# Nanobody substitutions against a PqqD family protein

A leucine on one helix of the target, a PqqD family protein from the Terrabacteria group, stood out in the binding site, with much of the starting nanobody's CDR2 gathered around it. Nothing was tested at the bench: all structures and effects on binding were computed.

Target sequence: MMKIKSGFIVRKIADQHMTVPVGERSQELHGMIGLNETGAFLWKLLEEDQTEESLVSALTLDYEVTQDQAKTSVQTFLSRLKDEGVLEDE

Starting nanobody (VHH): EVQLVESGGGVVQPGGSLRLSCVASRIISDMALMAWYRQTPGNQRDWLATINKRGRSGYADSVKGRFTVSRDNAKNTVYLQMNSLRPEDTALYYCRDLLSSYWGQGTLVTVSS

This is the structural model for those sequences.
């Protein structure tokens, strides 16, 4: 299962969601991450332990996307989060 | 705070059916995204099905066509109807709110020949 590291909050700034490091995280060199609507949705889910399948199912149910589109979006998003270093190592 | 209680597990023969229930506490999440998982000994919990607030559902390939998730919002309850049960469906079954850290305690299903 995958989960975002603790110490981030999401703020809506203008029409965009931004992740903001807080507490102990604010002392690390994490930048803010801009999220579109589906990115913010996946981020909220990933505040708890998730599998790729649970993320894909949630996206497919709440958005008008195919399973293949949802899988691609989830994989792209998870790759971005891994590159940013914000995922727990489990 | 949200508490989830699963029930309806038991012992059933192969080909049999069971309906599991998951009741959310009266201090309630809106149950926007609820899911069923199962866990066999020595393995991670496997995702089975998700249902959203409007009742749309999705399933893992291993259970598609045999299991049906449904909900009764008036009772704050989610169900898992399990048909055509096989010995490999023997597991501890959990419900979960995907938007929280809360899991139920699980209900045991045993399918034995």

Numbering is sequential along each chain and follows no antibody scheme. Residues belong to the binder unless marked as the target's.

The leucine, target L61, met binder T50, N52 and R56. CDR1 reached target F41 and A58, CDR3 ran along the target from K44 to Q50, and framework aromatics covered target M1, E53, S54 and S57. Each round began from the best design so far, called the parent.

## Round 1: S57A, G58N, L99F

In CDR2, S57 and G58 only grazed target L61, while L99 in CDR3 rested against target K44 and L45. The substitutions were predicted to improve binding, and all were carried forward.

N58 lay against target S57 and L61 and hydrogen-bonded to the target's S57 backbone and T60. F99 kept the leucine's partners, and A57 stayed marginal. An amide where there had been no side chain probably helped, though the broader ring at 99 may also have contributed.

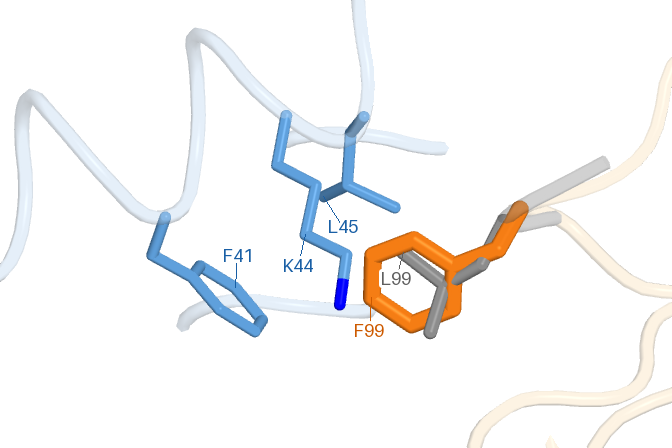
L99F beside target F41, K44 and L45, with the old side chain gray, the new one orange and target residues blue. Dashes in these pictures mark polar contacts in a single prediction; the text follows the consensus of the predictions, so the two can differ.

## Round 2: I51L, R96P, F99D, S100N

R96 hydrogen-bonded to the backbone of target D49, and F99 covered target K44 and L45. I51 and S100 brushed target L61 and E48, respectively. The set was predicted to be strongly deleterious.

The variant could not be placed reliably, so its contacts were unknown. Aspartate would suit a nonpolar patch poorly, and proline may have distorted CDR3.

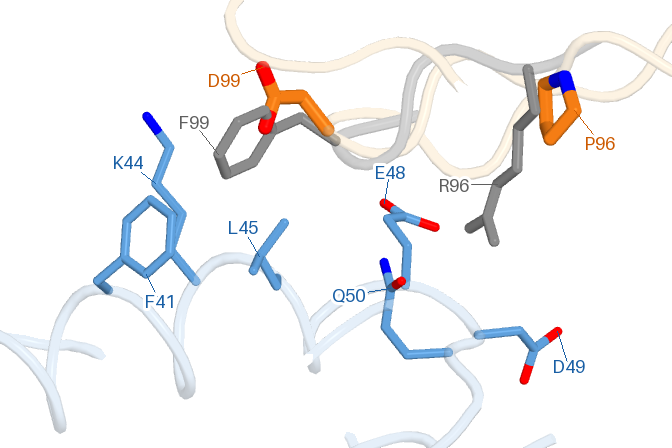
F99D and R96P laid onto the parent's pose, near target K44, L45 and D49.

## Round 3: L33M, T50A, L98N, S101L

L33 in CDR1 contacted target F41 and A58, while T50 hydrogen-bonded to target S57 and leaned on target L61. The L98 backbone bonded to target Q50, and S101 skimmed target E48. Together the substitutions were predicted to weaken binding.

M33 exchanged target F41 for L61, and A50 lost the threonine's hydrogen bond. N98 kept the backbone bond, and L101 remained peripheral. The losses apparently outweighed a new bond from R56 to the backbone of target T60.

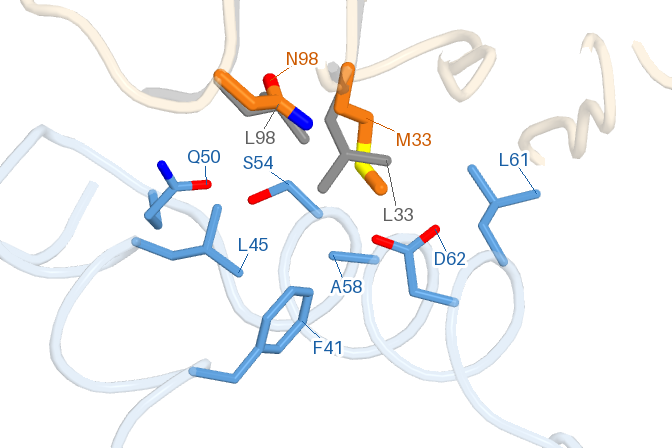
L33M and L98N with target F41, Q50, A58 and L61.

## Round 4: K53I, A57S, F99L

K53 in CDR2 had no stable partner, A57 hardly reached target L61, and F99 lay on target K44 and L45. This combination, which restored two starting residues, was predicted to impair binding.

The contacts at all three positions stayed the same and did not explain the result. Leucine may have covered the patch less fully than phenylalanine.

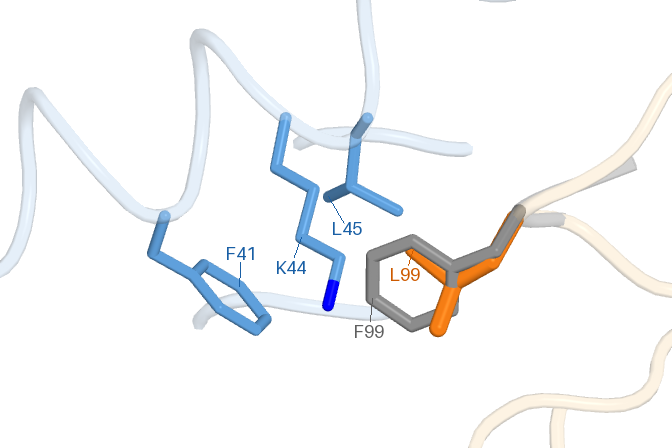
F99L beside target F41, K44 and L45.

## Round 5: L33M, R56Y, L98N

L33 sat against target F41 and A58, R56 hydrogen-bonded to the backbone of target L61, and the L98 backbone bonded to target Q50. The changes were predicted to be deleterious.

M33 retained only target A58, Y56 lost the hydrogen bond, and N98 preserved its backbone link. A rigid tyrosine probably could not reach a carbonyl as flexible arginine did, although L33M and L98N, shared with round 3, could also have been responsible.

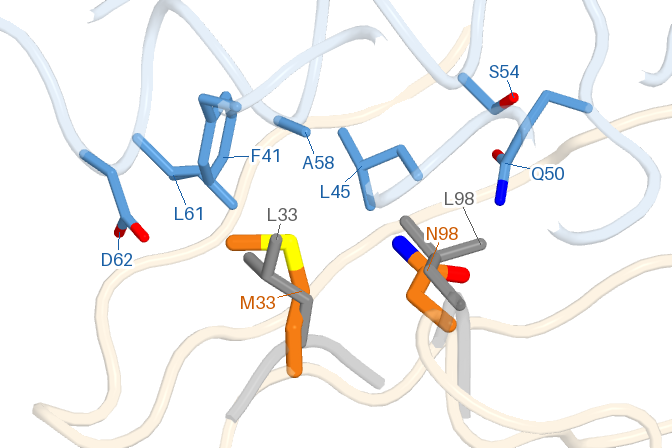
L33M and L98N among target F41, L45, Q50 and A58.

## Round 6: N52E, L98F, F99W, S100G

N52 nestled against target L61, hydrogen-bonding to its backbone and to target D62. In CDR3, L98, F99 and, faintly, S100 met the target between K44 and Q50. The substitutions were predicted to weaken binding greatly.

No dependable arrangement emerged. Glutamate would bring negative charge toward target D62, and the larger neighbouring rings may have crowded CDR3.

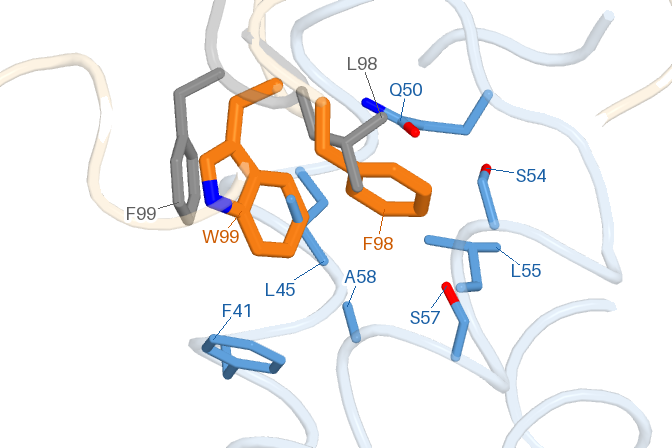
F99W and L98F laid onto the parent's pose, with target F41, L45, Q50 and S54.

## Round 7: T50V, A57V, L98H

T50 hydrogen-bonded to target S57 and contacted target L61, which A57 only brushed. L98 bonded to target Q50 through its backbone. Replacing them was predicted to impair binding severely.

The binding geometry was uncertain. Valine resembles threonine in shape but lacks its hydroxyl, so a lost hydrogen bond was plausible, as in round 3, though neither round isolated it.

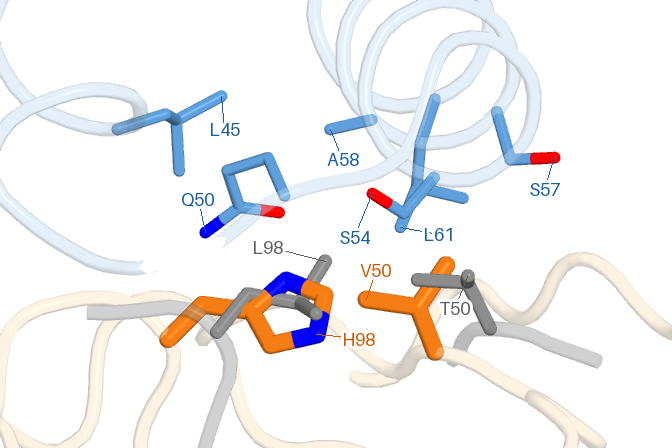
L98H and T50V with target Q50, S57 and L61.

## Round 8: L33Q, N52D, A57M

L33 touched target F41 and A58, N52 bonded to the target's L61 backbone and D62, and A57 lay at the rim. The set was predicted to be highly deleterious.

D52 lost the asparagine's bonds and placed its carboxylate near target D62, making repulsion a likely cause. Q33 left target F41, lay against target A58 and L61, and bonded to the target's A58 backbone and D62. Those bonds, and another from the S101 backbone to target E48, did not compensate.

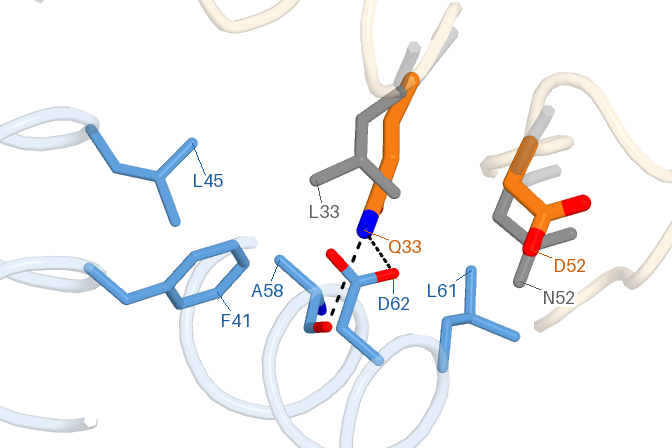
L33Q and N52D beside target F41, A58, L61 and D62.

## Round 9: A57I, N58D, F99S, S101W

N58 hydrogen-bonded to the target's S57 backbone and T60, and F99 covered target K44 and L45. A57 and S101 made only glancing contacts. These substitutions were predicted to weaken binding sharply.

The complex was too uncertain for contacts to be assigned. Aspartate cannot donate a hydrogen bond to a carbonyl, and serine offers little nonpolar surface, so either may have mattered.

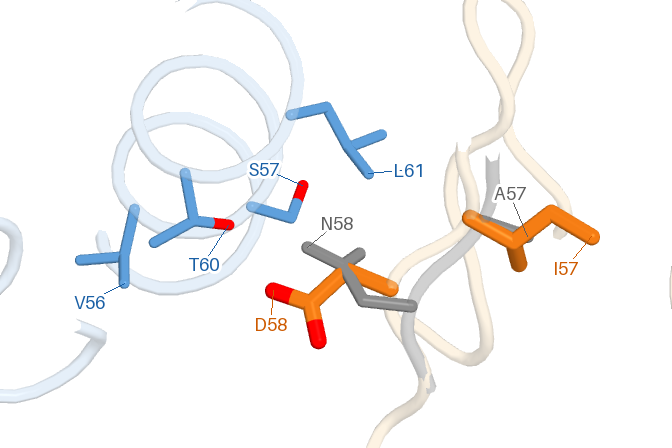
N58D and A57I laid onto the parent's pose, near target S57, T60 and L61.

## Round 10: I28D, K53I, R96K, L98M

Neither I28 in CDR1 nor K53 had a lasting contact. R96 bonded to the backbone of target D49, and the L98 backbone bonded to target Q50. The combination was predicted to be beneficial and became the new parent.

M98 kept that backbone bond and also settled against target L45 and S54. D28, I53 and K96 had no stable partners, and L33 lost target A58. Flexible methionine may have fitted a surface that branched leucine missed, though its effect was not isolated. The bond to target D49 appeared dispensable.

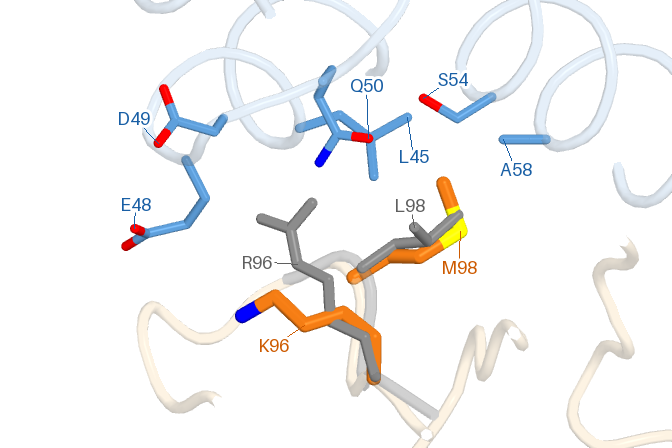
L98M and R96K with target L45, D49, Q50 and S54.

## Round 11: L33G, I51F, M98N, F99V

L33, M98 and F99 together covered target F41, K44, L45 and S54, while I51 skimmed target L61. Against the new parent, the substitutions were predicted to be strongly deleterious.

No trustworthy placement was found. Shrinking several nonpolar side chains at once probably stripped the cover from target F41 and L45.

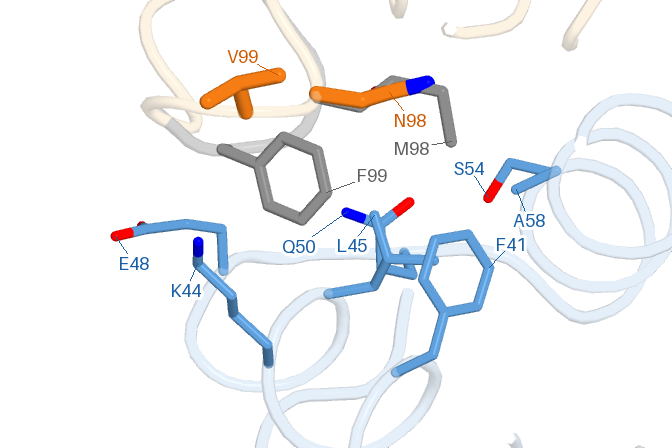
F99V and M98N laid onto the parent's pose, by target F41, K44, L45 and S54.

## Round 12: R56I, N58Q, S100H

R56 lay along target L61 and bonded to its backbone, N58 bonded to target S57 and T60, and S100 grazed target E48. The changes were predicted to impair binding.

I56 and Q58 stayed against the helix but lost their hydrogen bonds. H100 remained marginal, and L33 regained target A58. Isoleucine has no side-chain donor, and glutamine's extra methylene may have pushed its amide out of position.

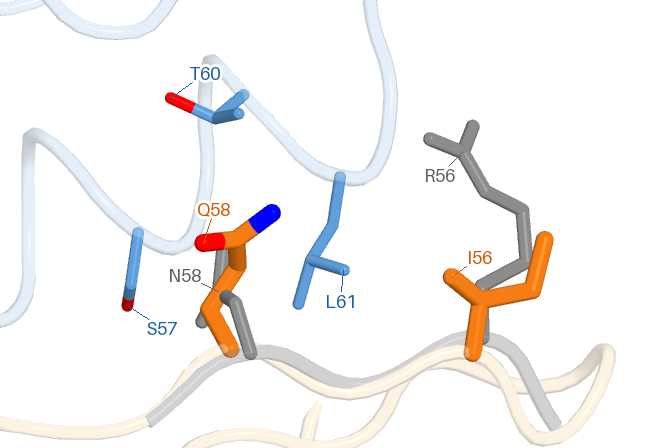
N58Q and R56I beside target S57, T60 and L61.

## Round 13: L33M, F99W, S100A, S101N

L33 contacted target F41, F99 contacted target K44 and L45, and both serines lay loosely by target E48. This set was predicted to weaken binding substantially.

M33 moved to target A58, W99 extended its contacts to target F41, and the N101 backbone bonded to target E48. These contacts did not explain so large a decline, although every methionine tried at 33 had lost target F41.

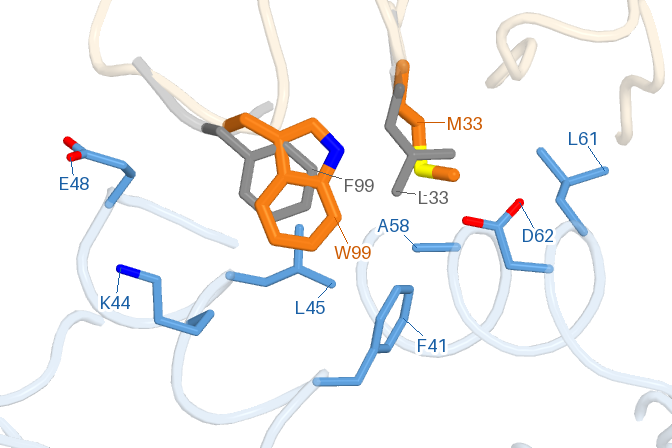
F99W and L33M with target F41, K44, L45 and A58.

## Round 14: T50Q, S100Y, S101N

T50 bonded to target S57 and rested on target L61, whereas S100 and S101 scarcely met target E48. The substitutions were predicted to impair binding heavily.

The variant had no reliable position on the target. Glutamine may have been too long for the threonine's space, though the CDR3 changes could not be excluded.

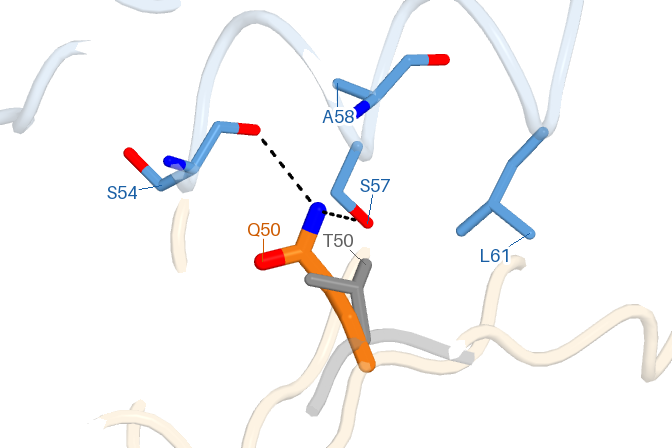
T50Q laid onto the parent's pose, near target S54, S57, A58 and L61.

## Round 15: L33I, N52V, F99V

L33 met target F41, N52 bonded to the target's L61 backbone and D62, and F99 lay over target K44 and L45. Exchanging them was predicted to be severely deleterious.

The new interface could not be defined. Valine would remove the side-chain hydrogen bonds at 52 and shorten the reach at 99, both plausible costs.

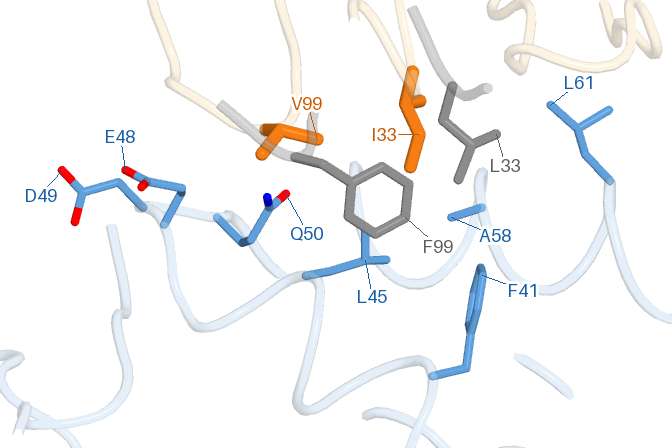
L33I and F99V with target F41, L45 and A58.

## Round 16: I51N, A57Y, N58Q, S100R

N58 hydrogen-bonded to target S57 and T60. I51 and A57 brushed target L61, and S100 brushed target E48. The set was predicted to weaken binding, and the parent was kept.

Q58 touched target S57, T60 and L61 without hydrogen bonds, while the other new residues stayed peripheral. L33 regained target A58, and R54 bonded to the backbone of target L61. As in round 12, losing the asparagine's bonds was a likely cost.

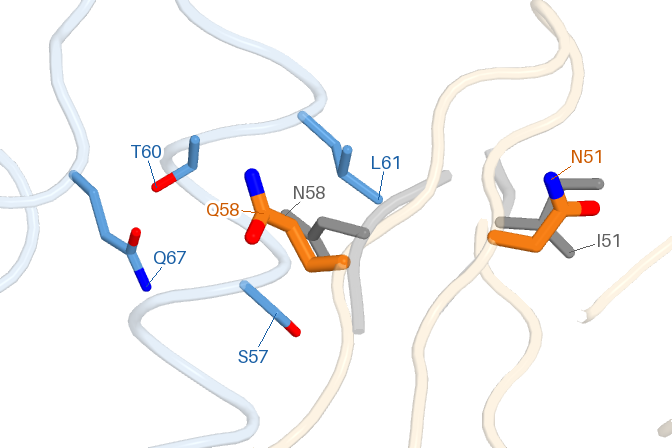
N58Q and I51N beside target S57, T60 and L61.

## Final design: I28D, K53I, S57A, G58N, R96K, L98M, L99F

The best design combined the substitutions of rounds 1 and 10. Together they were predicted to strengthen binding greatly over the start, with moderate confidence in the modelled interface.

Final sequence: EVQLVESGGGVVQPGGSLRLSCVASRIDSDMALMAWYRQTPGNQRDWLATINIRGRANYADSVKGRFTVSRDNAKNTVYLQMNSLRPEDTALYYCKDMFSSYWGQGTLVTVSS

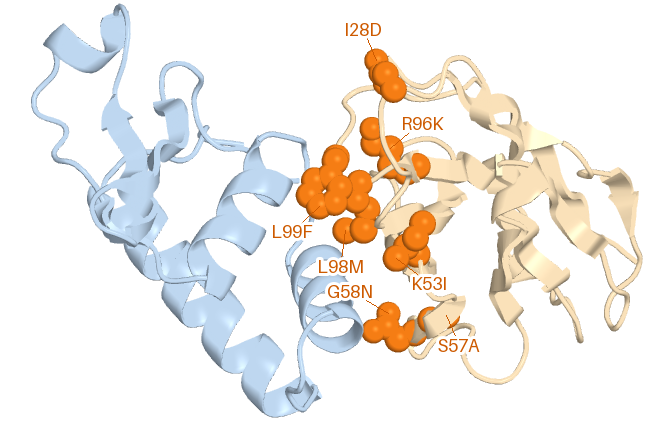
The whole final complex, with the target pale blue, the binder pale orange and side chains that differ from the start as orange spheres.

## What the target wanted from a binder

Along the target helix from S57 to D62, the predictions favored hydrogen-bonding side chains of suitable length in CDR2: a small hydroxyl at T50, short neutral amides at N52 and N58, and a long donor at R56. Over target F41, K44 and L45 they favored nonpolar cover from binder L33, flexible M98 and aromatic F99, with the M98 backbone bonded to target Q50. Framework Y37, W47 and W103 also made contact but were never varied.

The predictions disfavored designs with acids at 52 or 58, glutamine at 58, or no hydroxyl at 50. They also went against replacing L33 or R56, and against small, polar or oversized residues at 99. Because every round combined substitutions, these preferences remained inferences from recurring patterns.